Antibody variants against a Prochlorococcus DUF4332 domain-containing protein

Target, the DUF4332 domain-containing protein from Prochlorococcus: MNNKSLLKDLPKNFYQEEKILISNNIKTWDSLLSISDEEINHLIYGSLGSVRNLKRLKCIAYFICTLDIQLNEAALLMHSGLISNKAISRLTPQELVQKTGRFERILRTGRIPIIDLKKAHFLIEKAKKTLLDLPKSY

Starting antibody Fv: VH: QVQLVQSGAEVKKPGASVKVSCKASGYTINRVGLHWVRQAPGQGLEWMGWIQTVTGRTSYAQKVQGRVTMTADTSTSTAYMDLRSLRSDDTAVYYCARNSSDIQMVVWGQGTTVTVSS VL: DIVMTQTPLSLSVTPGQPASISCKSSQSLQYSREFTLLYWYLQKPGQPPQLLIQEVSNRFSGVPDRFSGSGSGTDFTLKISRVEAEDVGIYYCMQDLEDSYTFGQGTKVEIK

Predicted structure:
């Protein structure tokens, strides 16, 4: 999935990571997704950023690029403990709404859920499609 | 303290190539990006390109795209800029400049004068 | 490429007097809500450039507080509240918004 959306306006807890990524000319979600674990360690060394936060941003980048969704939706999936399309693909729409809704209630937003049943069905089907497109080891 | 030490002055003819080196002392050059910037006589600064010294990823200025190759040798903490098909308007002082993790071009080498004349 | 235009190109300043340098970009340098990608460098005679100001207004470590940066969007200013002999050199603004970095033409500051 080639998604060249700009990587900017991150949540405040990623301030240091956004600054590091800008300084290293990593300004798209697609370019962040291509960064190896070794490069993450080199980017963070001697900075105020964290390896954990860059890995979280890679997870967000993975969802944005493979599911073609917005930053807030990708972040909700990641924070709800859903870290792969395989994990999403195994859920029913009801289970996905329940997992993401549980996290939103912890945050006490009071807002309409970002992921409803129709969106959950779409995300699950998209996740299954991405797994069919990957090389398989047999 | 990190210092960047560049190779000595070069005199070349049009059509030749030049390879300028930039060696880091102190801590490693290898953790952040390294830029090459040139300055023609009496002129301003012109960015030429950037290399991530661990992965070898590069980005080149459009004006020199296709004529420049930037490389790094992590075992010697040395970066190189190879400029081919030299023209008289490539006469300049060539600087290397490294980032910190979040600050652009914070440490600069002393510069290498390259003169291209017939 | 983003074009960076500095004015004036040359300044002659009496010691102790203020100096002001304008830098205009051909497009906004605001990358995000938090980051505007404009830097200032000083090249003293016979030396390589050195960083003065990052991200419009943030002085680099060791830079005297007589140097200040300001501006937004496409219009930026570097001010020196009282010019000293050690401030002589060429000042450059630089943008980091796109994958090609560009400098202004430079502003030469001299003592008269």
């Amino acid at each position: 999935m080639n998604n060249k959306s700009l990587l900017k306006d991150l949540p405040k807890n990623f301030y240091q990571e956004e600054k590091i990524l800008i300084s290293n000319n990593i300004k798209t979600w697609d370019s962040l997704l291509s960064i190896s674990d070794e490069e993450i360690n080199h980017l963070i060394y001697g900075s105020l950023g964290s390896v954990r936060n860059l890995k979280r941003l890679k997870c967000i980048a993975y969802f944005i690029c493979t599911l073609d969704i917005q930053l807030n939706e990708a972040a909700l999936l990641m924070h709800s403990g859903l870290i792969s399309n395989k994990a999403i693909s195994r859920l029913t729409p009801q289970e996905l709404v329940q997992k993401t809704g549980r996290f939103e209630r912890i945050l006490r937003t009071g807002r309409i859920p970002i992921i409803d049943l129709k969106k959950a069905h779409f995300l699950i089907e998209k996740a299954k499609k991405t797994l069919l497109d990957l090389p398989k080891s047999y | 303290q990190v210092q960047l030490v560049q190779s000595g002055a070069e005199v070349k003819k049009p059509g030749a190539s030049v390879k300028v080196s930039c060696k880091a002392s102190g801590y490693t050059i290898n953790r952040v990006g390294l830029h090459w910037v040139r300055q023609a006589p009496g002129q301003g600064l012109e960015w030429m390109g950037w290399i991530q010294t661990v992965t070898g990823r590069t980005s080149y200025a459009q004006k020199v795209q296709g004529r420049v190759t930037m490389t790094a040798d992590t075992s010697t903490s040395t970066a190189y800029m190879d400029l081919r098909s030299l023209r008289s308007d490539d006469t300049a002082v060539y600087y290397c400049a490294r980032n910190s993790s979040d600050i652009q071009m914070v440490v600069w080498g002393q510069g290498t004068t390259v003169t291209v004349s017939s | 490429d983003i074009v960076m235009t500095q004015t004036p190109l040359s300044l002659s300043v009496t010691p102790g007097q203020p100096a002001s340098i304008s830098c205009k970009s051909s497009q906004s340098l605001q990358y995000s809500r938090e980051f505007t990608l404009l830097y200032w460098y000083l090249q003293k005679p016979g030396q390589p450039p050195q960083l003065l100001i990052q991200e419009v207004s943030n002085r680099f470590s060791g830079v005297p507080d007589r140097f200040s940066g300001s501006g937004s969007g496409t219009d930026f200013t570097l001010k020196i509240s009282r010019v000293e002999a050690e401030d002589v050199g060429i000042y450059y603004c630089m943008q980091d918004l796109e994958d090609s970095y560009t400098f202004g033409q430079g502003t030469k500051v001299e003592i008269k």

All structures and binding effects described here come from computation rather than from experiment.

Step 1. With H: and L: marking the sequentially numbered heavy and light chains, and target residues unprefixed, what follows from T to K at position H:55 and S to N at position L:32?

Result: Predicted affinity falls sharply, and the starting design stays as the template, the best design so far. In it, L:S32 rests against D9 and hydrogen-bonds to E18, while H:T55 only grazes E39. The variant has no reliable pose, so neither mutation can be singled out.

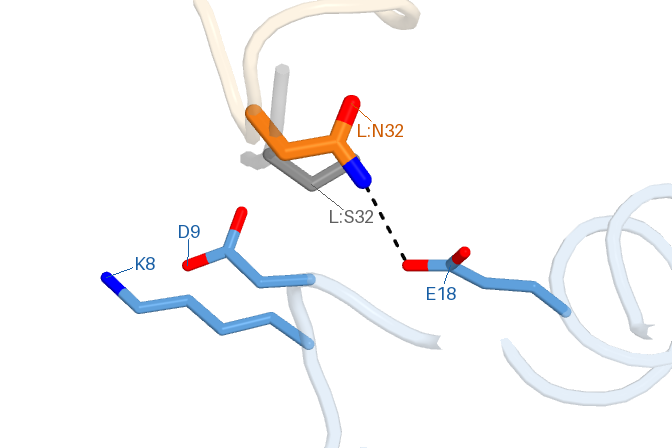
S to N at position L:32, with the old side chain gray, the new one orange, and target residues K8, D9 and E18 blue. These views use one predicted model apiece and draw its polar contacts as dashes; some don't hold up in repeat predictions, and the text doesn't count them.

Step 2. How does the design fare with S to G at position H:101 and L to Y at position L:37?

Result: It scores far below the template and cannot be placed with confidence. Originally, the H:S101 backbone hydrogen-bonds to N24 and L:L37 meets I22. Glycine may loosen the heavy-chain loop, or tyrosine may crowd I22.

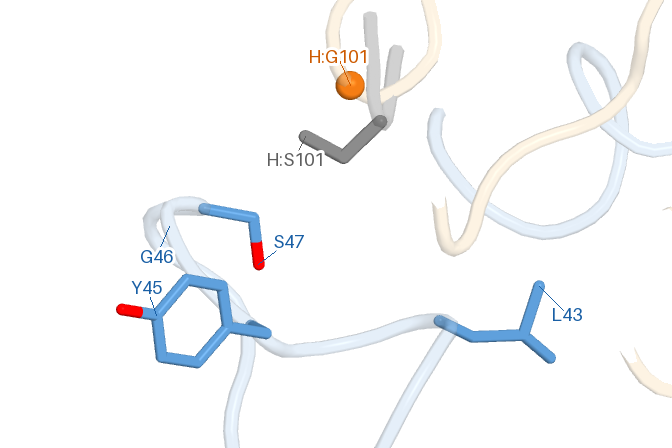
S to G at position H:101, laid onto the template's pose, with target residues L43, Y45, G46 and S47.

Step 3. What comes of R to T at position H:31 and F to W at position L:35?

Result: Predicted affinity drops steeply. H:R31 has no steady partner in the template, whereas L:F35 nestles among Y15, E18, K19 and I22. Tryptophan may fit that site poorly, though there is no dependable pose to confirm it.

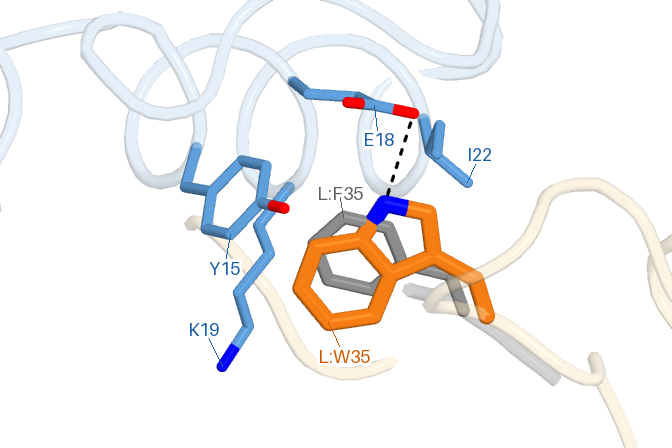
F to W at position L:35, with target residues Y15, E18, K19 and I22.

Step 4. What about T to V at position H:55 with F to Y at position L:35?

Result: This pair scores far below the template. Its binding geometry is uncertain, but tyrosine's hydroxyl could be costly to bury where L:F35 sits. That seems a likelier cause than the mutation at H:55, which hardly reaches E39.

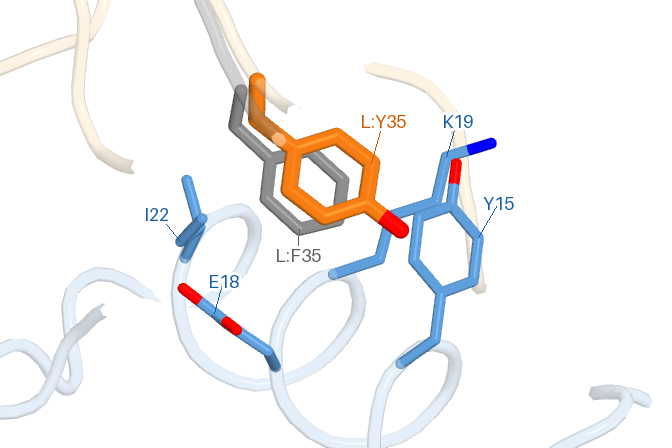
F to Y at position L:35, laid onto the template's pose, with target residues Y15, E18, K19 and I22.

Step 5. What is the effect of Y to Q at position L:31 and L to V at position L:37?

Result: Predicted affinity falls a long way, and no clear pose emerges. L:Y31 had hydrogen-bonded to the backbone of target residue L7 and lain against K8, I22 and K27. Since L:L37 also covers I22, both mutations plausibly strip nonpolar surface from one patch.

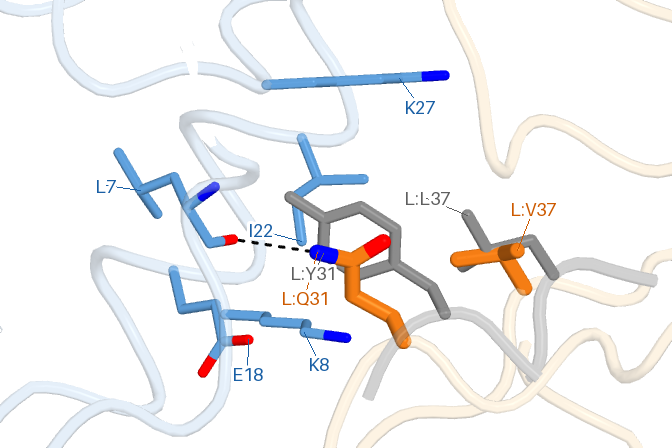
Y to Q at position L:31 and L to V at position L:37, with target residues L7, K8, E18, I22 and K27.

Step 6. How does R to F at position H:31 combine with F to W at position L:35?

Result: The variant scores below the template, though less severely than in step 3, from which it differs only at H:31. Neither has a trustworthy pose, which casts suspicion on their shared tryptophan without isolating it.

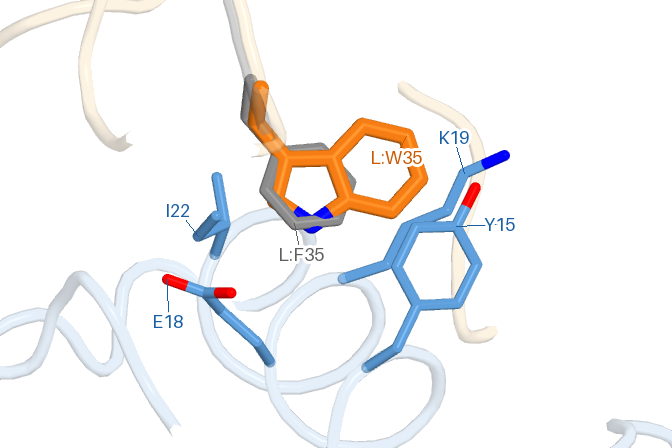
F to W at position L:35, shown with Y15, E18, K19 and I22 of the target.

Step 7. What happens in CDR-H2 with W to R at position H:50 and V to F at position H:54?

Result: Predicted affinity rises, and both mutations enter the template. H:W50 only brushed N24, while H:R50 lies against N25. H:V54 scarcely reached H42, while the larger H:F54 covers E38, E39 and H42. Elsewhere, L:D99 meets N25 and L:D96 loses its salt bridge to K27. Fuller packing probably helps, but each mutation's share is unknown.

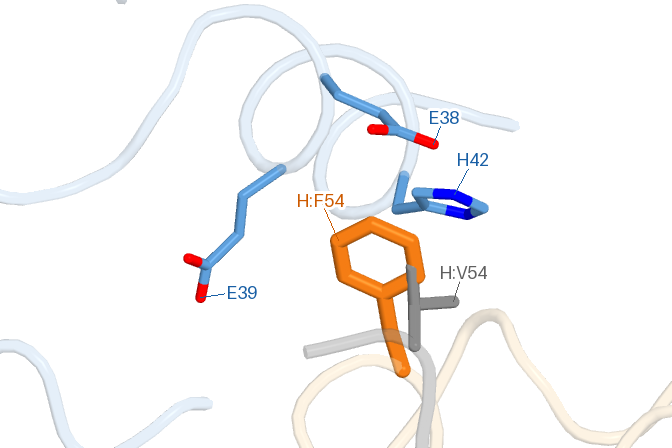
V to F at position H:54, with target residues E38, E39 and H42.

Step 8. Where do Y to W at position L:31 and E to R at position L:34 leave the design?

Result: It scores about level with the template, which is kept. L:W31 still contacts K8, I22 and K27 but lacks the hydrogen bond to target L7. L:R34 stays on Y15, adding a salt bridge to E18 and a hydrogen bond to the backbone of target L10, while L:R33 loses its bond to the D9 backbone. Gains and losses may cancel.

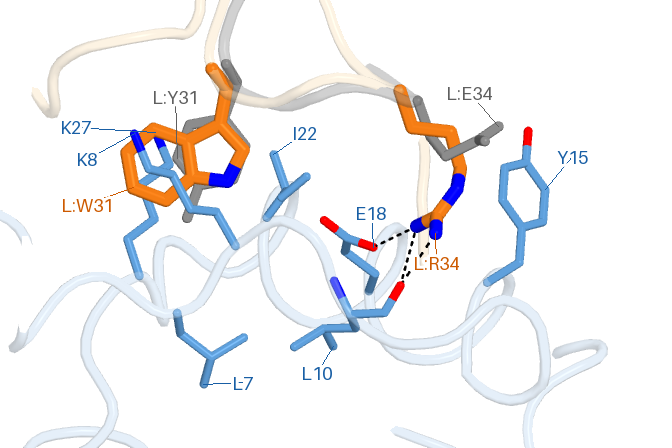
Y to W at position L:31 and E to R at position L:34, with target residues including L7, L10, Y15, E18 and I22.

Step 9. What do Y to F at position L:31 and R to Y at position L:33 do?

Result: Predicted affinity falls. L:F31 keeps the ring's packing but has no hydroxyl for the backbone of target L7. L:Y33 holds D9 only through its own backbone, giving up arginine's salt bridge and other side-chain contacts. These losses appear to outweigh a restored salt bridge between L:D96 and K27.

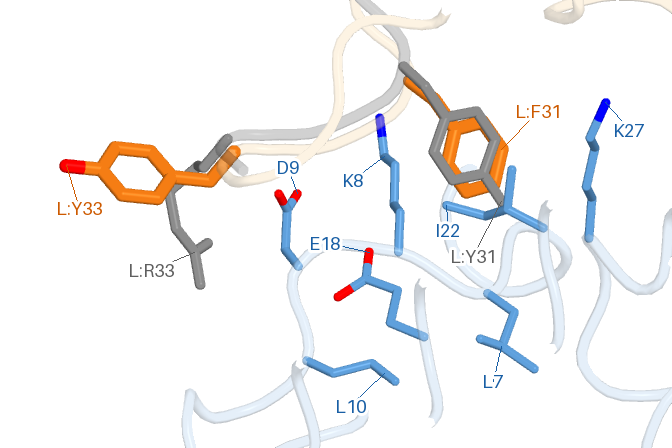
Y to F at position L:31 and R to Y at position L:33, with target residues including L7, K8, D9, I22 and K27.

Step 10. How does the design respond to R to T at position H:31 and N to D at position H:99?

Result: It scores below the template. H:R31, which by now leans on Y45, gives way to a threonine that just skims H42. Position H:99 touches S23 lightly either way, and H:R50 gains a hydrogen bond to the S23 backbone. The lost Y45 contact or the added negative charge could be responsible.

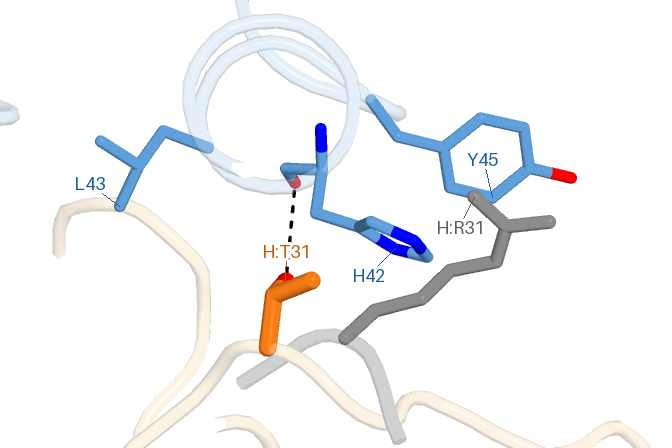
R to T at position H:31, with target residues H42, L43 and Y45.

Step 11. What follows from R to W at position H:50 and E to G at position L:34?

Result: The pair lowers predicted affinity. H:W50 contacts both N24 and N25, but L:G34 nearly loses the glutamate's contact with Y15, and neighbouring L:R33 loses its salt bridge, its packing and a hydrogen bond with D9. Glycine may make CDR-L1 too flexible, although H:50 could also contribute.

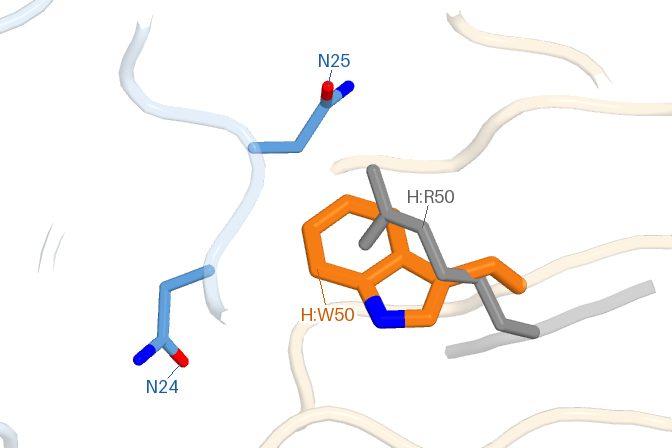
R to W at position H:50, with target residues N24 and N25.

Step 12. What about S to Q at position L:32 with R to H at position L:33?

Result: The variant scores far below the template and has no convincing pose. Both original residues engage D9, and L:S32 also bonds to E18. Glutamine may be too long here, and the mostly neutral histidine is unlikely to replace arginine's salt bridge.

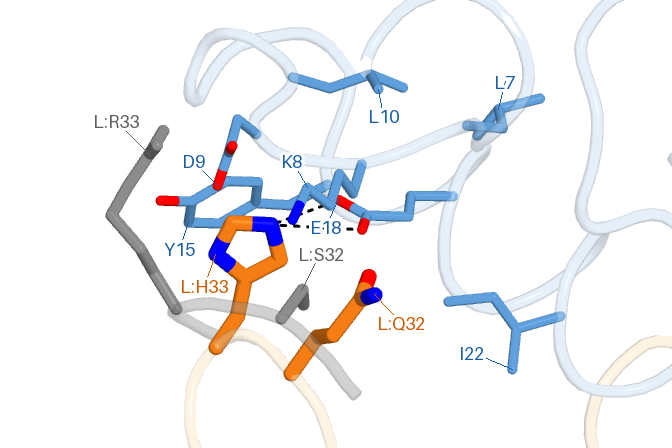
S to Q at position L:32 and R to H at position L:33, with target residues including K8, D9 and E18.

Step 13. What comes of T to V at position H:55 and D to S at position L:96?

Result: The variant scores above the template and replaces it. L:D96 had only faint contact with I22 and K27, whereas the L:S96 backbone hydrogen-bonds to K27. H:R50 and L:Y101 gain hydrogen bonds to N25 as L:D99 loses its packing there. H:V55, like threonine, only grazes E39, so the contacts hint at a better-seated CDR-L3 without proving it.

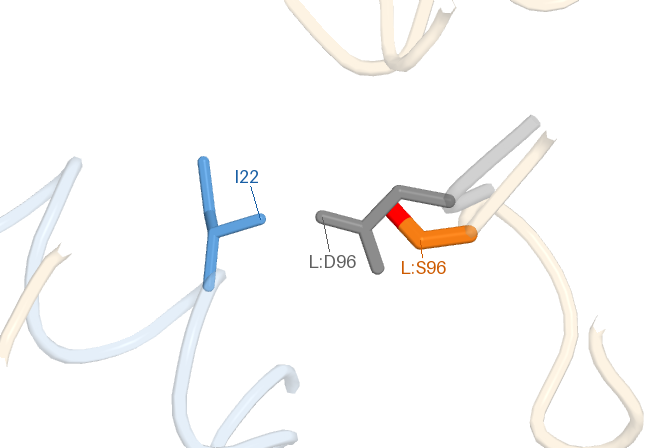
D to S at position L:96, with target residue I22.

Step 14. What is the effect of Q to I at position H:104 and E to W at position L:55?

Result: Predicted affinity rises, and both mutations are carried forward. H:I104 trades a hydrogen bond to the S23 backbone for packing against that residue. L:E55 hardly met K19, while L:W55 spreads over K19 and I22, and L:Y101 settles against N25. The added nonpolar contact seems to outweigh the loss of L:S32's contacts with D9 and E18 and of L:R33's bond to the D9 backbone.

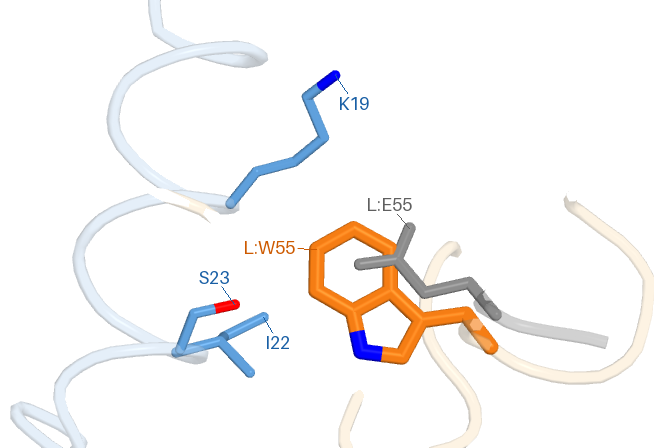
E to W at position L:55, with target residues K19, I22 and S23.

Step 15. How do R to D at position H:31 and Q to S at position H:52 fare?

Result: Predicted affinity is essentially unchanged, and the template stands. H:R31 contacted H42 and Y45 and H:Q52 hydrogen-bonded to N24, yet neither replacement has a steady partner. L:W55 also leaves I22. A new bond from H:N99 to N24 may compensate, but the contacts do not fully explain the tie.

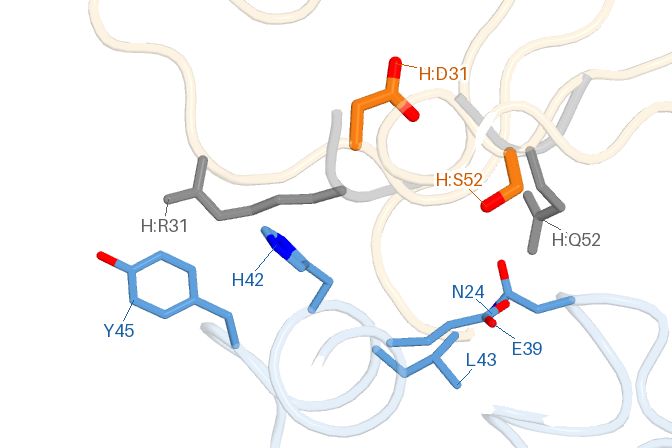
R to D at position H:31 and Q to S at position H:52, with target residues N24, E39, H42, L43 and Y45.

Step 16. What happens with R to V at position H:31 and I to S at position H:104?

Result: The variant scores on a par with the template and is not adopted. H:V31 keeps H42 and exchanges Y45 for target L43, while H:S104 retains little contact with S23. Either both positions are tolerant or the effects offset each other.

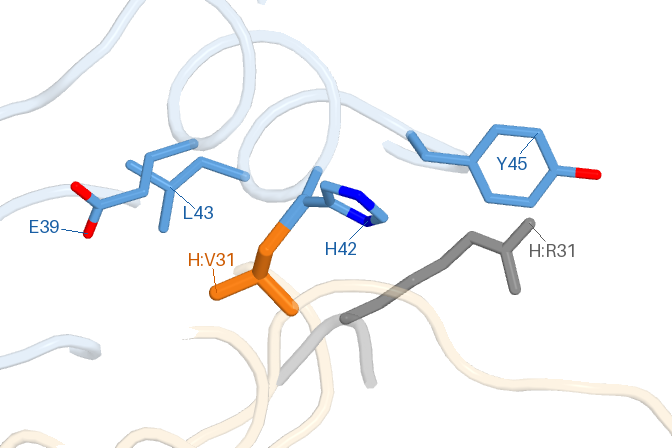
R to V at position H:31, with target residues E39, H42, L43 and Y45.

The best design overall comes from step 14 and carries H:R50, H:F54, H:V55, H:I104, L:W55 and L:S96. Its interface is confidently modelled, and its predicted affinity is far above that of the start.

Final sequence: VH: QVQLVQSGAEVKKPGASVKVSCKASGYTINRVGLHWVRQAPGQGLEWMGRIQTFVGRTSYAQKVQGRVTMTADTSTSTAYMDLRSLRSDDTAVYYCARNSSDIIMVVWGQGTTVTVSS VL: DIVMTQTPLSLSVTPGQPASISCKSSQSLQYSREFTLLYWYLQKPGQPPQLLIQWVSNRFSGVPDRFSGSGSGTDFTLKISRVEAEDVGIYYCMQSLEDSYTFGQGTKVEIK

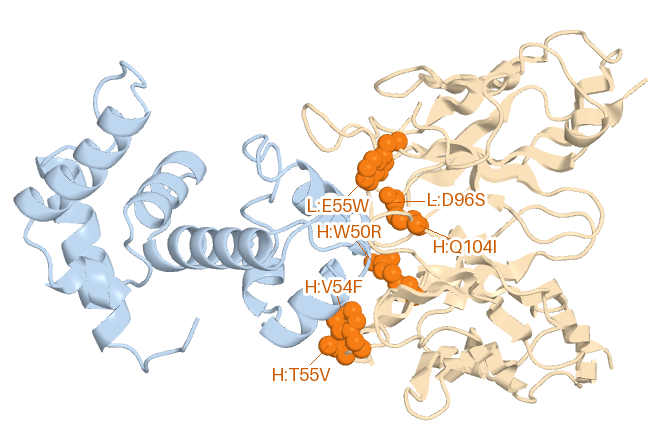
The whole final complex, with the target pale blue, the binder pale orange and the side chains that differ from the start as orange spheres.

On this target, the predictions favor aromatic and nonpolar cover around Y15, K19 and I22: phenylalanine at L:35, leucine at L:37, tryptophan at L:55 and tyrosine at L:31, whose hydroxyl also reaches the target backbone. Tryptophan at L:31 is tolerated alongside arginine at L:34. Nearby, they favor a small serine at L:32 and arginine at L:33 to pair with D9.

From S23 to K27, the favored contacts are largely hydrogen bonds, made by the backbones of H:S101, H:D102, L:S96 and L:L97 and by the polar side chains of H:N99, L:D99 and L:Y101, with H:R50 lying against N25. A large ring at H:54 covers E39 and H42, and salt bridges join H:R57 to E39 and H:D102 to K19. Positions H:31, H:52 and H:104 appear more forgiving.

Because the mutations come in pairs, each single-position preference is an inference. With that caution, the predictions argue against enlarging L:F35 or L:S32, replacing L:R33 or L:L37, removing the ring at L:31, adding a negative charge at H:99, and placing glycine at L:34 or H:101.